# Design review: a 63-residue minibinder against *Sulfobacillus* MinC

Target, the septum site-determining protein MinC from *Sulfobacillus*, possibly one domain of it: MERTPKADEAQALETDKPQPKKRRNKSKGLSKPEVSAPFVERMLDRQSGFDFEEEARRHPTLLIRRTLRSGQRVRFYGNVVVLGDVNPGAEITAGGDIVVMGWLRGLAHAGAEGDGQAIVAAFRLNPTQLRIGHVIGRAPDQGEAVLPDVPEVAEVRDGRLVIDRWQKSVLTAVESL

Starting minibinder: MKTKVIIDFTVDGEEFRVTFTHEDGDDVTLEEVYSLAASALIFIIKEVPNDEDFSVRFTVEEE

Co-folded model of the target and the binder:
């Protein structure tokens, strides 16, 4: 389907038909979510039939194109993406997901209205406090739990915060002018 | 002014690109295009299985 968003003058993402949304209700007891069938075909199909404009309208995302510094606080009812760092003393509260394309060292609260399915992802995940839905995580012992520059994702599994690393994730800087 | 927001990503070595463009005078605002592109980024991040190699680059270009 060539329903790339016409309103955004789409640079011609040509994609196939949509696929059904994968459910995360495989809750019982466990382990990793089951791996989707061919990820590539699914992504292409979902883009071609998936209405990004309508989804963005229901779940809008605030894009912050700068580092958040101590004393700055962001509250947004949808998702928040930061192109930069979130320094100690800065805070993000999002009704949906939080993605930091940099070093998250401040406070992050995703799913702030109780959505335990929200995620927090960062190029380097080292928050002073991490909260997803109603589940609060303590910052790990900074001196012992710090991993080298490896992107990580936090989510709730079985009522607990779980932090996993992406196997190979490369975070790329914002380019402007 | 013309702004492009580009998401380049790879899954197990296979490369993909999604581009969103805004020009002054468009019916949608630049903020709406940013919101759409950032939502697409989140969607992509959430759909990659944890056990696949993944990389992503989010680029904003202004002309």
């Amino acid at each position: 389907m060539e329903r790339t968003p016409k309103a955004d003058e789409a640079q011609a993402l040509e994609t196939d038909k949509p696929q059904p949304k994968k459910r995360r209700n495989k809750s019982k007891g466990l382990s990793k979510p089951e791996v989707s069938a061919p990820f590539v075909e699914r992504m292409l199909d979902r883009q071609s039939g998936f209405d990004f404009e309508e989804e963005a309208r229901r779940h809008p995302t605030l894009l912050i194109r700068r580092t958040l510094r101590s004393g700055q606080r962001v509250r947004f009812y949808g998702n928040v993406v930061v192109l930069g760092d979130v320094n100690p003393g800065a805070e993000i509260t999002a009704g949906g997901d939080i993605v930091v394309m940099g070093w998250l060292r401040g406070l992050a609260h995703a799913g702030a209205e109780g959505d335990g399915q929200a995620i927090v992802a960062a190029f380097r995940l080292n928050p002073t406090q991490l909260r997803i839905g109603h589940v609060i995580g303590r910052a790990p012992d900074q001196g012992e739990a710090v991993l080298p520059d490896v992107p990580e994702v936090a989510e709730v599994r079985d009522g607990r915060l779980v932090i996993d690393r992406w196997q190979k994730s490369v975070l790329t800087a914002v380019e402007s002018l | 002014m013309k702004t492009k927001v580009i998401i380049d990503f790879t899954v197990d070595g296979e490369e993909f690109r999604v581009t969103f463009t805004h020009e002054d005078g468009d019916d949608v605002t630049l903020e709406e295009v940013y919101s759409l592109a950032a939502s697409a980024l989140i969607f992509i991040i959430k759909e990659v299985p944890n056990d696949e190699d993944f990389s992503v680059r989010f680029t904003v270009e202004e002309e």

MinC helps bacteria place their division septum. The structures described here are predicted, and every effect on binding comes from a computed interface score; nothing was measured at the bench.

The starting design laid one long helix, residues 34 to 47, across the target, with a strand (54 to 62) alongside. The target's surface there was mostly greasy: L63, V81 and V99 on strands, and M43, F50 and F52 nearby. Charges dotted it, notably R65 and D97. Binder A38, I42 and F43 covered the greasy parts, while Y34 and E62 met R65 and K46 paired with D97. Each variant below was built on the current lead, which at first was this design.

## E47W and V56K

This variant was predicted to bind much more weakly, so the lead stood. E47, late in the helix, had only grazed target R46; V56, on the strand, had lightly touched M101, V170, L171 and T172. The model settled on no reliable placement for the variant. Putting a charged lysine near those mostly greasy residues may have contributed.

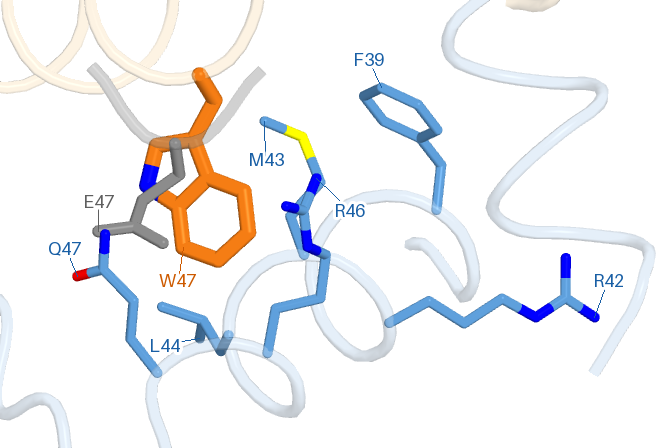
E47W beside target residues F39, M43 and R46, with the old side chain gray, the new one orange and the target blue. Throughout, dashed lines are the polar contacts of just the one model drawn; the discussion ignores those that don't recur across predictions.

## K46Y, D51Q and F54Y

Binding was predicted to be much weaker, and the starting design remained the lead. K46 had formed a salt bridge with target D97 and rested against I119. F54 had bonded to S169 through its backbone, and loop residue D51 had no steady contact. Tyrosine cannot supply lysine's positive charge to D97, a possible cause, but the binding pose was lost and the three substitutions cannot be separated.

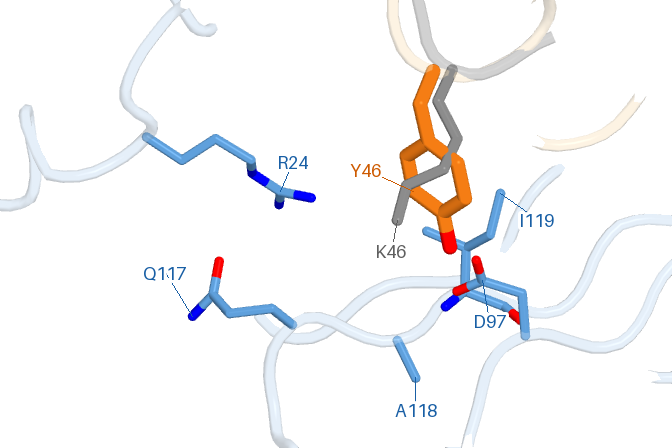
K46Y laid onto the earlier design's pose, near target residues D97 and I119.

## F20K and I44W

The variant was predicted to bind much more weakly and was set aside. Neither F20, on the second strand, nor I44, in the helix, had steadily touched the target. The interface contacts therefore do not explain the result, and the prediction gave no dependable pose to examine.

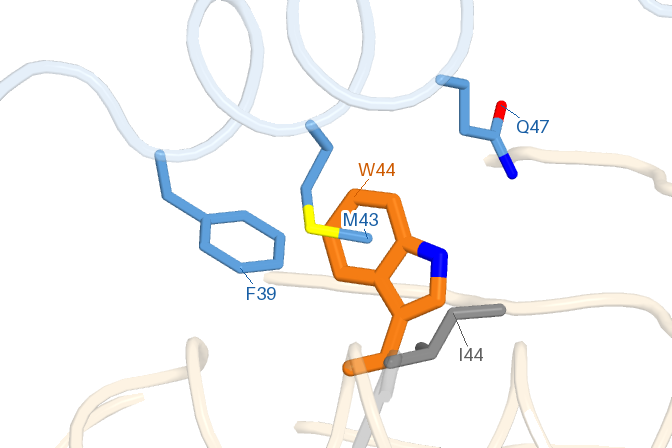
I44W laid onto the earlier design's pose, near target residues F39, M43 and Q47.

## F20M and S35K

Again the prediction was much weaker binding, with no change of lead. F20 had no steady target contact. S35, near the start of the helix, had used its side chain to hydrogen-bond to the backbone of target T61. Lysine is far bulkier than serine and may not have fitted there, though no trustworthy pose emerged to show it.

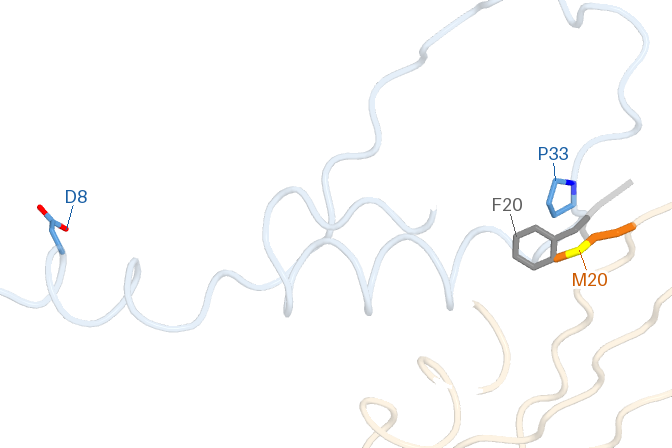
F20M, shown with target residues D8 and P33.

## F9Y and F58D

This pair was predicted to bind much more weakly, leaving the lead in place. F9 had no steady contact, but F58, on the third strand, had covered target L63 and L83. Aspartate would set a negative charge against two greasy side chains, a plausible reason for the loss. The model could not place the variant with confidence.

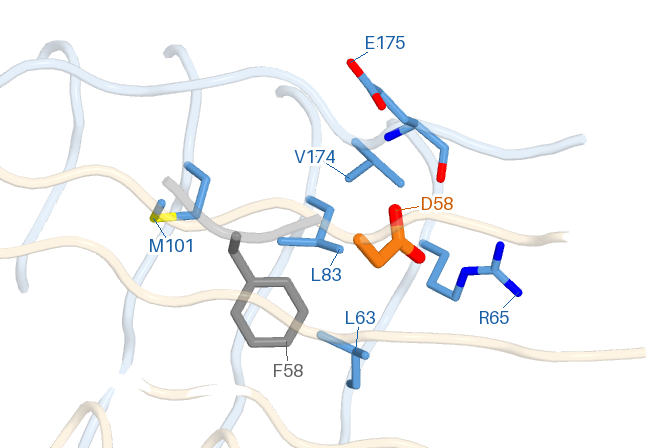
F58D laid onto the earlier design's pose, near target residues L63, L83 and M101.

## Y34F, E61Y and E62L

Predicted binding fell sharply, and the lead did not change. Y34, at the start of the helix, had lain against target L63 and R65 and hydrogen-bonded to R65. E62 had formed a salt bridge with the same arginine, and E61 had only grazed E175. Phenylalanine and leucine would leave R65 without either polar partner, which may have mattered, but no firm pose was available to check.

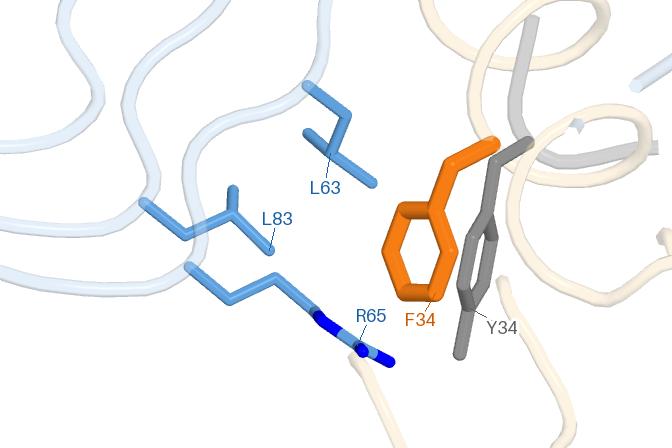
Y34F, with target residues L63, R65 and L83.

## L41P, I44K and E47D

The variant was predicted to bind much more weakly, and it was not kept. In the helix, L41 had lightly touched target V81 and M101, E47 had grazed R46, and I44 had made no steady contact. Proline tends to break helices, so L41P could have disturbed the main binding element. With no confident placement, that remains an inference.

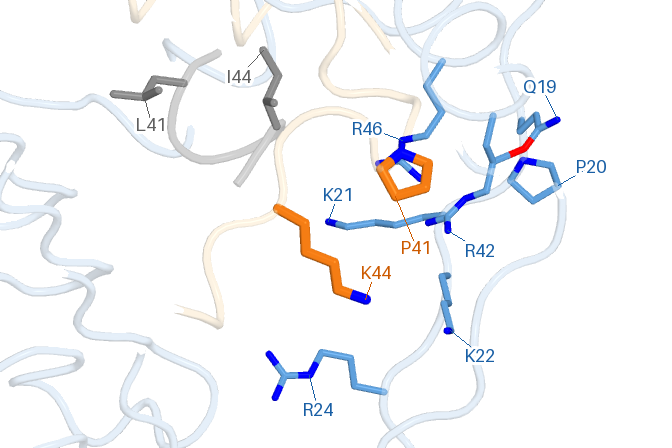
L41P and I44K laid onto the earlier design's pose, near target residues K22, R42 and R46.

## Y34I and F58Y

Much weaker binding was predicted, and the starting design stayed in front. Y34 had contacted target L63 and hydrogen-bonded to R65; F58 had covered L63 and L83. Isoleucine is greasy but cannot hydrogen-bond to R65 through its side chain, while F58Y added a polar hydroxyl in a greasy area. Either could have hurt, but the model offered no reliable pose.

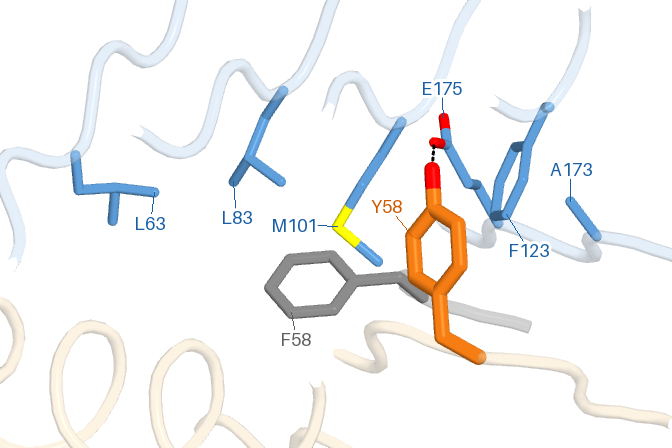
F58Y, with target residues L63, L83 and M101.

## F16N, V18I and D53N

This variant was predicted to bind far more tightly and became the current lead. Before, F16 and V18 on the second strand had no steady target contact. Now N16 touched A37 and its side chain hydrogen-bonded to the backbone of F39, while I18 lay against V35. Nearby, F9 reached V40, and E14 met P38 and formed a salt bridge with R42. S39 lost its bond to the backbone of H59, and residue 53 in the loop kept only a light touch on K168. The gain probably reflects the wider contact with target residues 35 to 42, though the shares of the three substitutions are unknown.

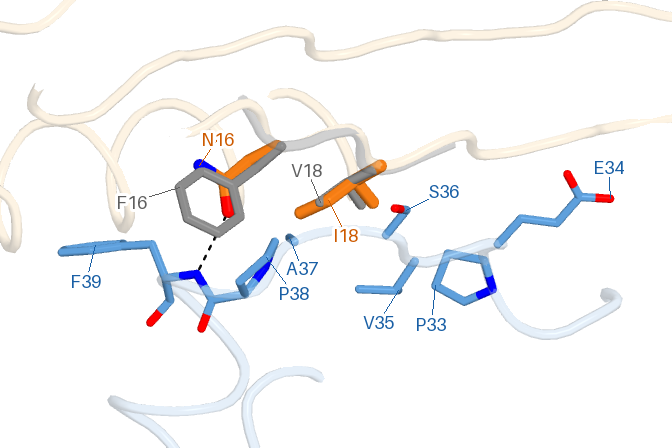
F16N and V18I, with the old binder laid onto the new pose, near target residues V35, A37 and F39.

## F43Y, E52L and V60A

Against the new lead, this variant was predicted to bind much more weakly and was dropped. F43, in the helix, had contacted target M43, F50 and F52; Y43 gained a hydrogen bond to Q47 but lost F52. A60 gave up V60's contact with R65, and L52 still only skimmed the loop at Q167 and K168. The smaller alanine covers less surface, one possible factor, but the contacts do not isolate a cause.

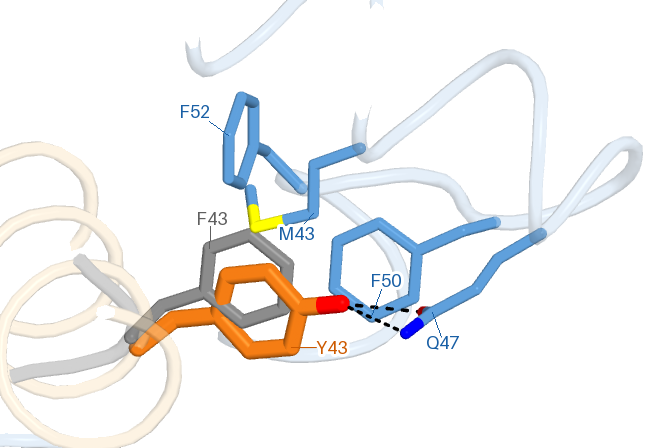
F43Y, with target residues M43, Q47, F50 and F52.

## N16F and S39A

Predicted binding was much weaker, so N16 and S39 were retained. F16 rested on target S36 and F39 but lost the hydrogen bond to F39's backbone. A39 lost serine's hydrogen bond to T61 and its contact with A56. The binder also shifted, and E14 came away from P38. Both new side chains lack the polar groups that had made those bonds, a likely but unseparated contribution.

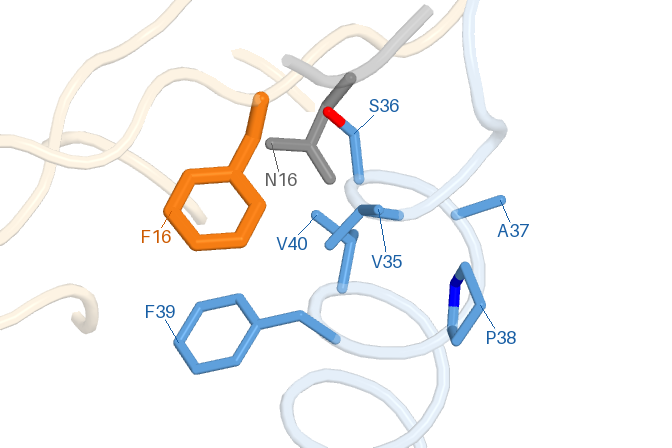
N16F, with target residues S36, A37 and F39.

## N16P, Y34L and L36E

The variant was predicted to bind much more weakly, and the lead held. P16 touched target A37 and V40 without the bond to F39's backbone. L34 kept L63 but lost R65, and E36 lost F52 while staying against E53. The pose moved, and E14's salt bridge with R42 disappeared. Two negative charges, E36 and target E53, probably sat poorly together, but the other substitutions also cost contacts.

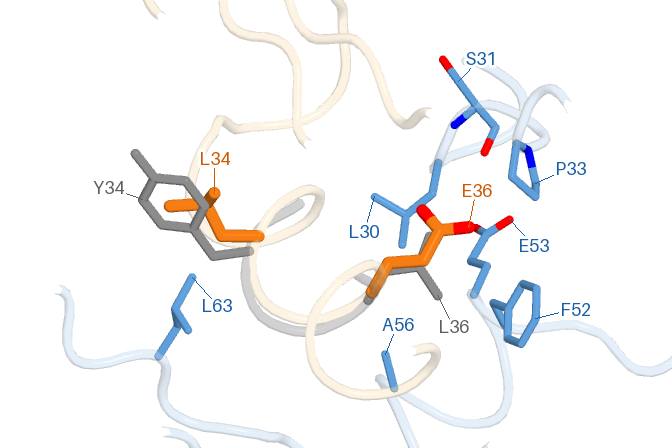
Y34L and L36E, with target residues F52, E53 and L63.

## S35G, I45V and F58D

Binding was predicted to be much weaker, and none of the three was adopted. S35 had bonded to T61's backbone, I45 had covered target V99 and W166, and F58 had covered L63 and L83 while pairing with V174 through its backbone. Aspartate at 58 again brought charge to a greasy patch, the simplest suspect. No dependable pose was left to test that.

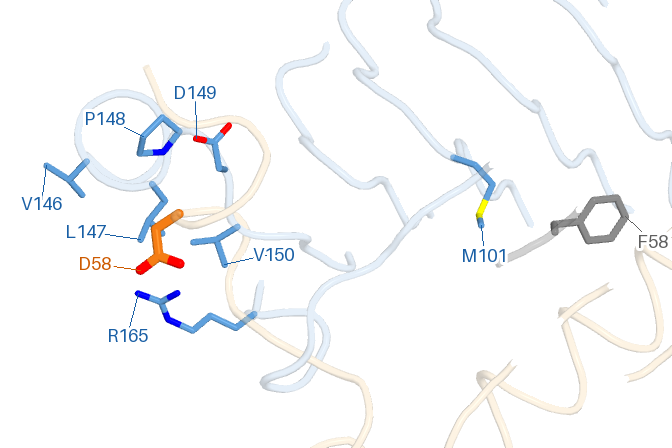
F58D laid onto the earlier design's pose, near target residues M101, P148 and R165.

## S39D, R57K and E62V

This variant was predicted to bind much more weakly and was not carried forward. S39 had contacted target A56 and hydrogen-bonded to T61; R57 had grazed T172, and E62 had lightly touched R65, S176 and L177. Aspartate is larger than serine and charged, so it may have suited the space beside A56 badly. The prediction did not settle on a pose.

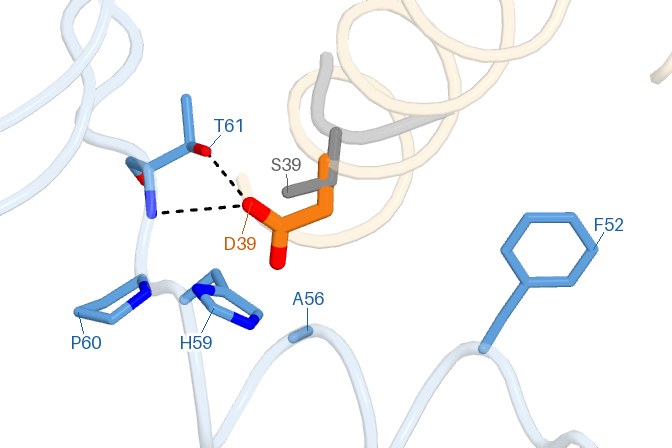
S39D, with target residues A56, H59 and T61.

## Y34E and F58M

The variant was predicted to bind more tightly, a plain gain, and took over as the current lead. E34 kept Y34's contact with target L63 and replaced its hydrogen bond to R65 with a salt bridge. M58 still covered L63 and L83, although the backbone bond to V174 was gone. L41 also gained contact with V81. The opposite charges of E34 and R65 offer a reasonable explanation, but M58 may have shared in the effect.

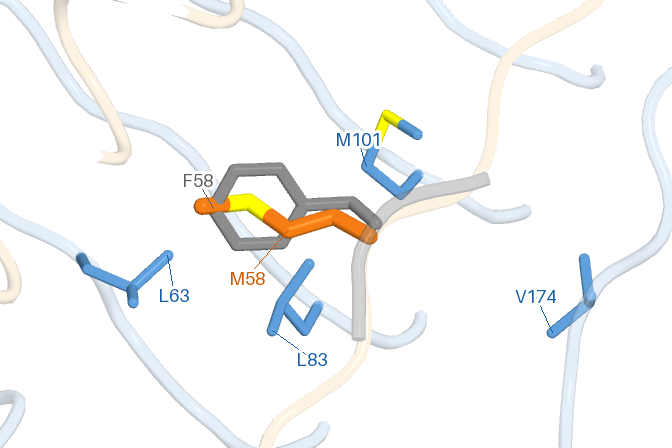
F58M, with target residues L63, L83, M101 and V174.

## K46Y and E52L

Predicted binding was essentially unchanged, so the lead was kept. Y46 exchanged lysine's salt bridge with target D97 for a hydrogen bond and still rested against I119. L52, like E52, made only light loop contacts. Tyrosine's polar group may have made up for much of the lost charge pairing.

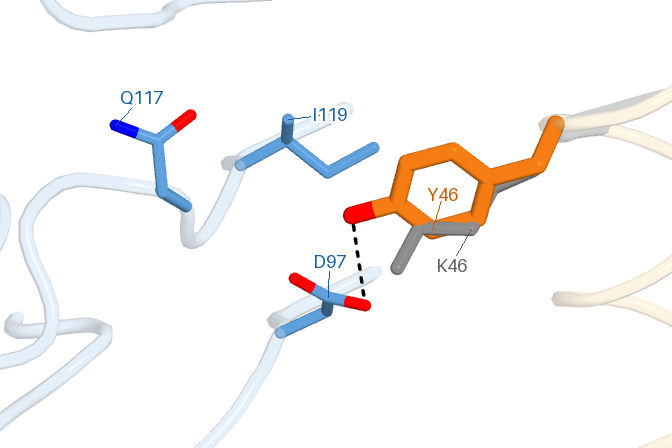
K46Y, with target residues D97, Q117 and I119.

## E32S and F43H

This variant was predicted to bind about as tightly as the lead, which therefore stayed. S32 gave up light touches on target K22 and L30. H43 kept M43 and F50 but lost F52. Elsewhere, S39 regained its bond to H59's backbone, and binder E47 reached target F39 and Q47. These gains may have offset the losses.

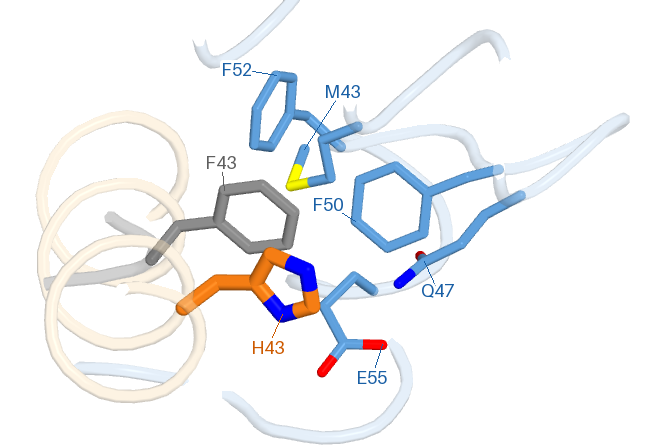
F43H, with target residues M43, Q47, F50 and F52.

## The resulting design

The best design overall was the Y34E and F58M variant, which also carried F16N, V18I and D53N. It was predicted to bind far more tightly than the starting design.

Final minibinder: MKTKVIIDFTVDGEENRITFTHEDGDDVTLEEVESLAASALIFIIKEVPNDENFSVRMTVEEE

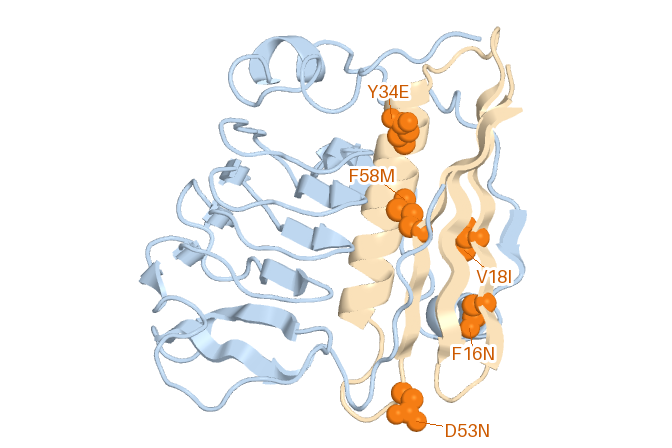
The whole final complex, with the target pale blue, the binder pale orange and the side chains that differ from the start shown as orange spheres.

## What this target wants from a binder

The predictions favor a greasy helix face against target L63, V81, V99 and F52. In the final model, L36, A38, A40, L41, I42 and I45 fill that role. L36E and L41P appeared only in losing groups, so they are poor bets rather than proven faults. Position 43 also lies on this face; histidine was tolerated there, while tyrosine appeared in a variant that lost heavily.

Charge should be matched to the target. At position 34, glutamate can pair with R65 and still touch L63; phenylalanine, isoleucine and leucine all came in losing variants. E14 pairs with R42, and E62 with R65. Opposite D97, lysine is a sound choice at 46, but tyrosine came out level in the later background.

At position 16, the predictions favor asparagine, which reaches F39's backbone; phenylalanine and proline both accompanied losses. Isoleucine at 18 suits the greasy surface at P33 and V35. Small serines at 35 and 39 bond around T61, and every replacement tried there came in a losing variant.

Position 58 should stay uncharged and greasy: methionine was in the winning pair, whereas aspartate lost in both its appearances. Positions 20 and 44 deserve caution too. Their substitutions accompanied heavy losses even though neither residue steadily touched the target in the starting design, and the contacts do not say why.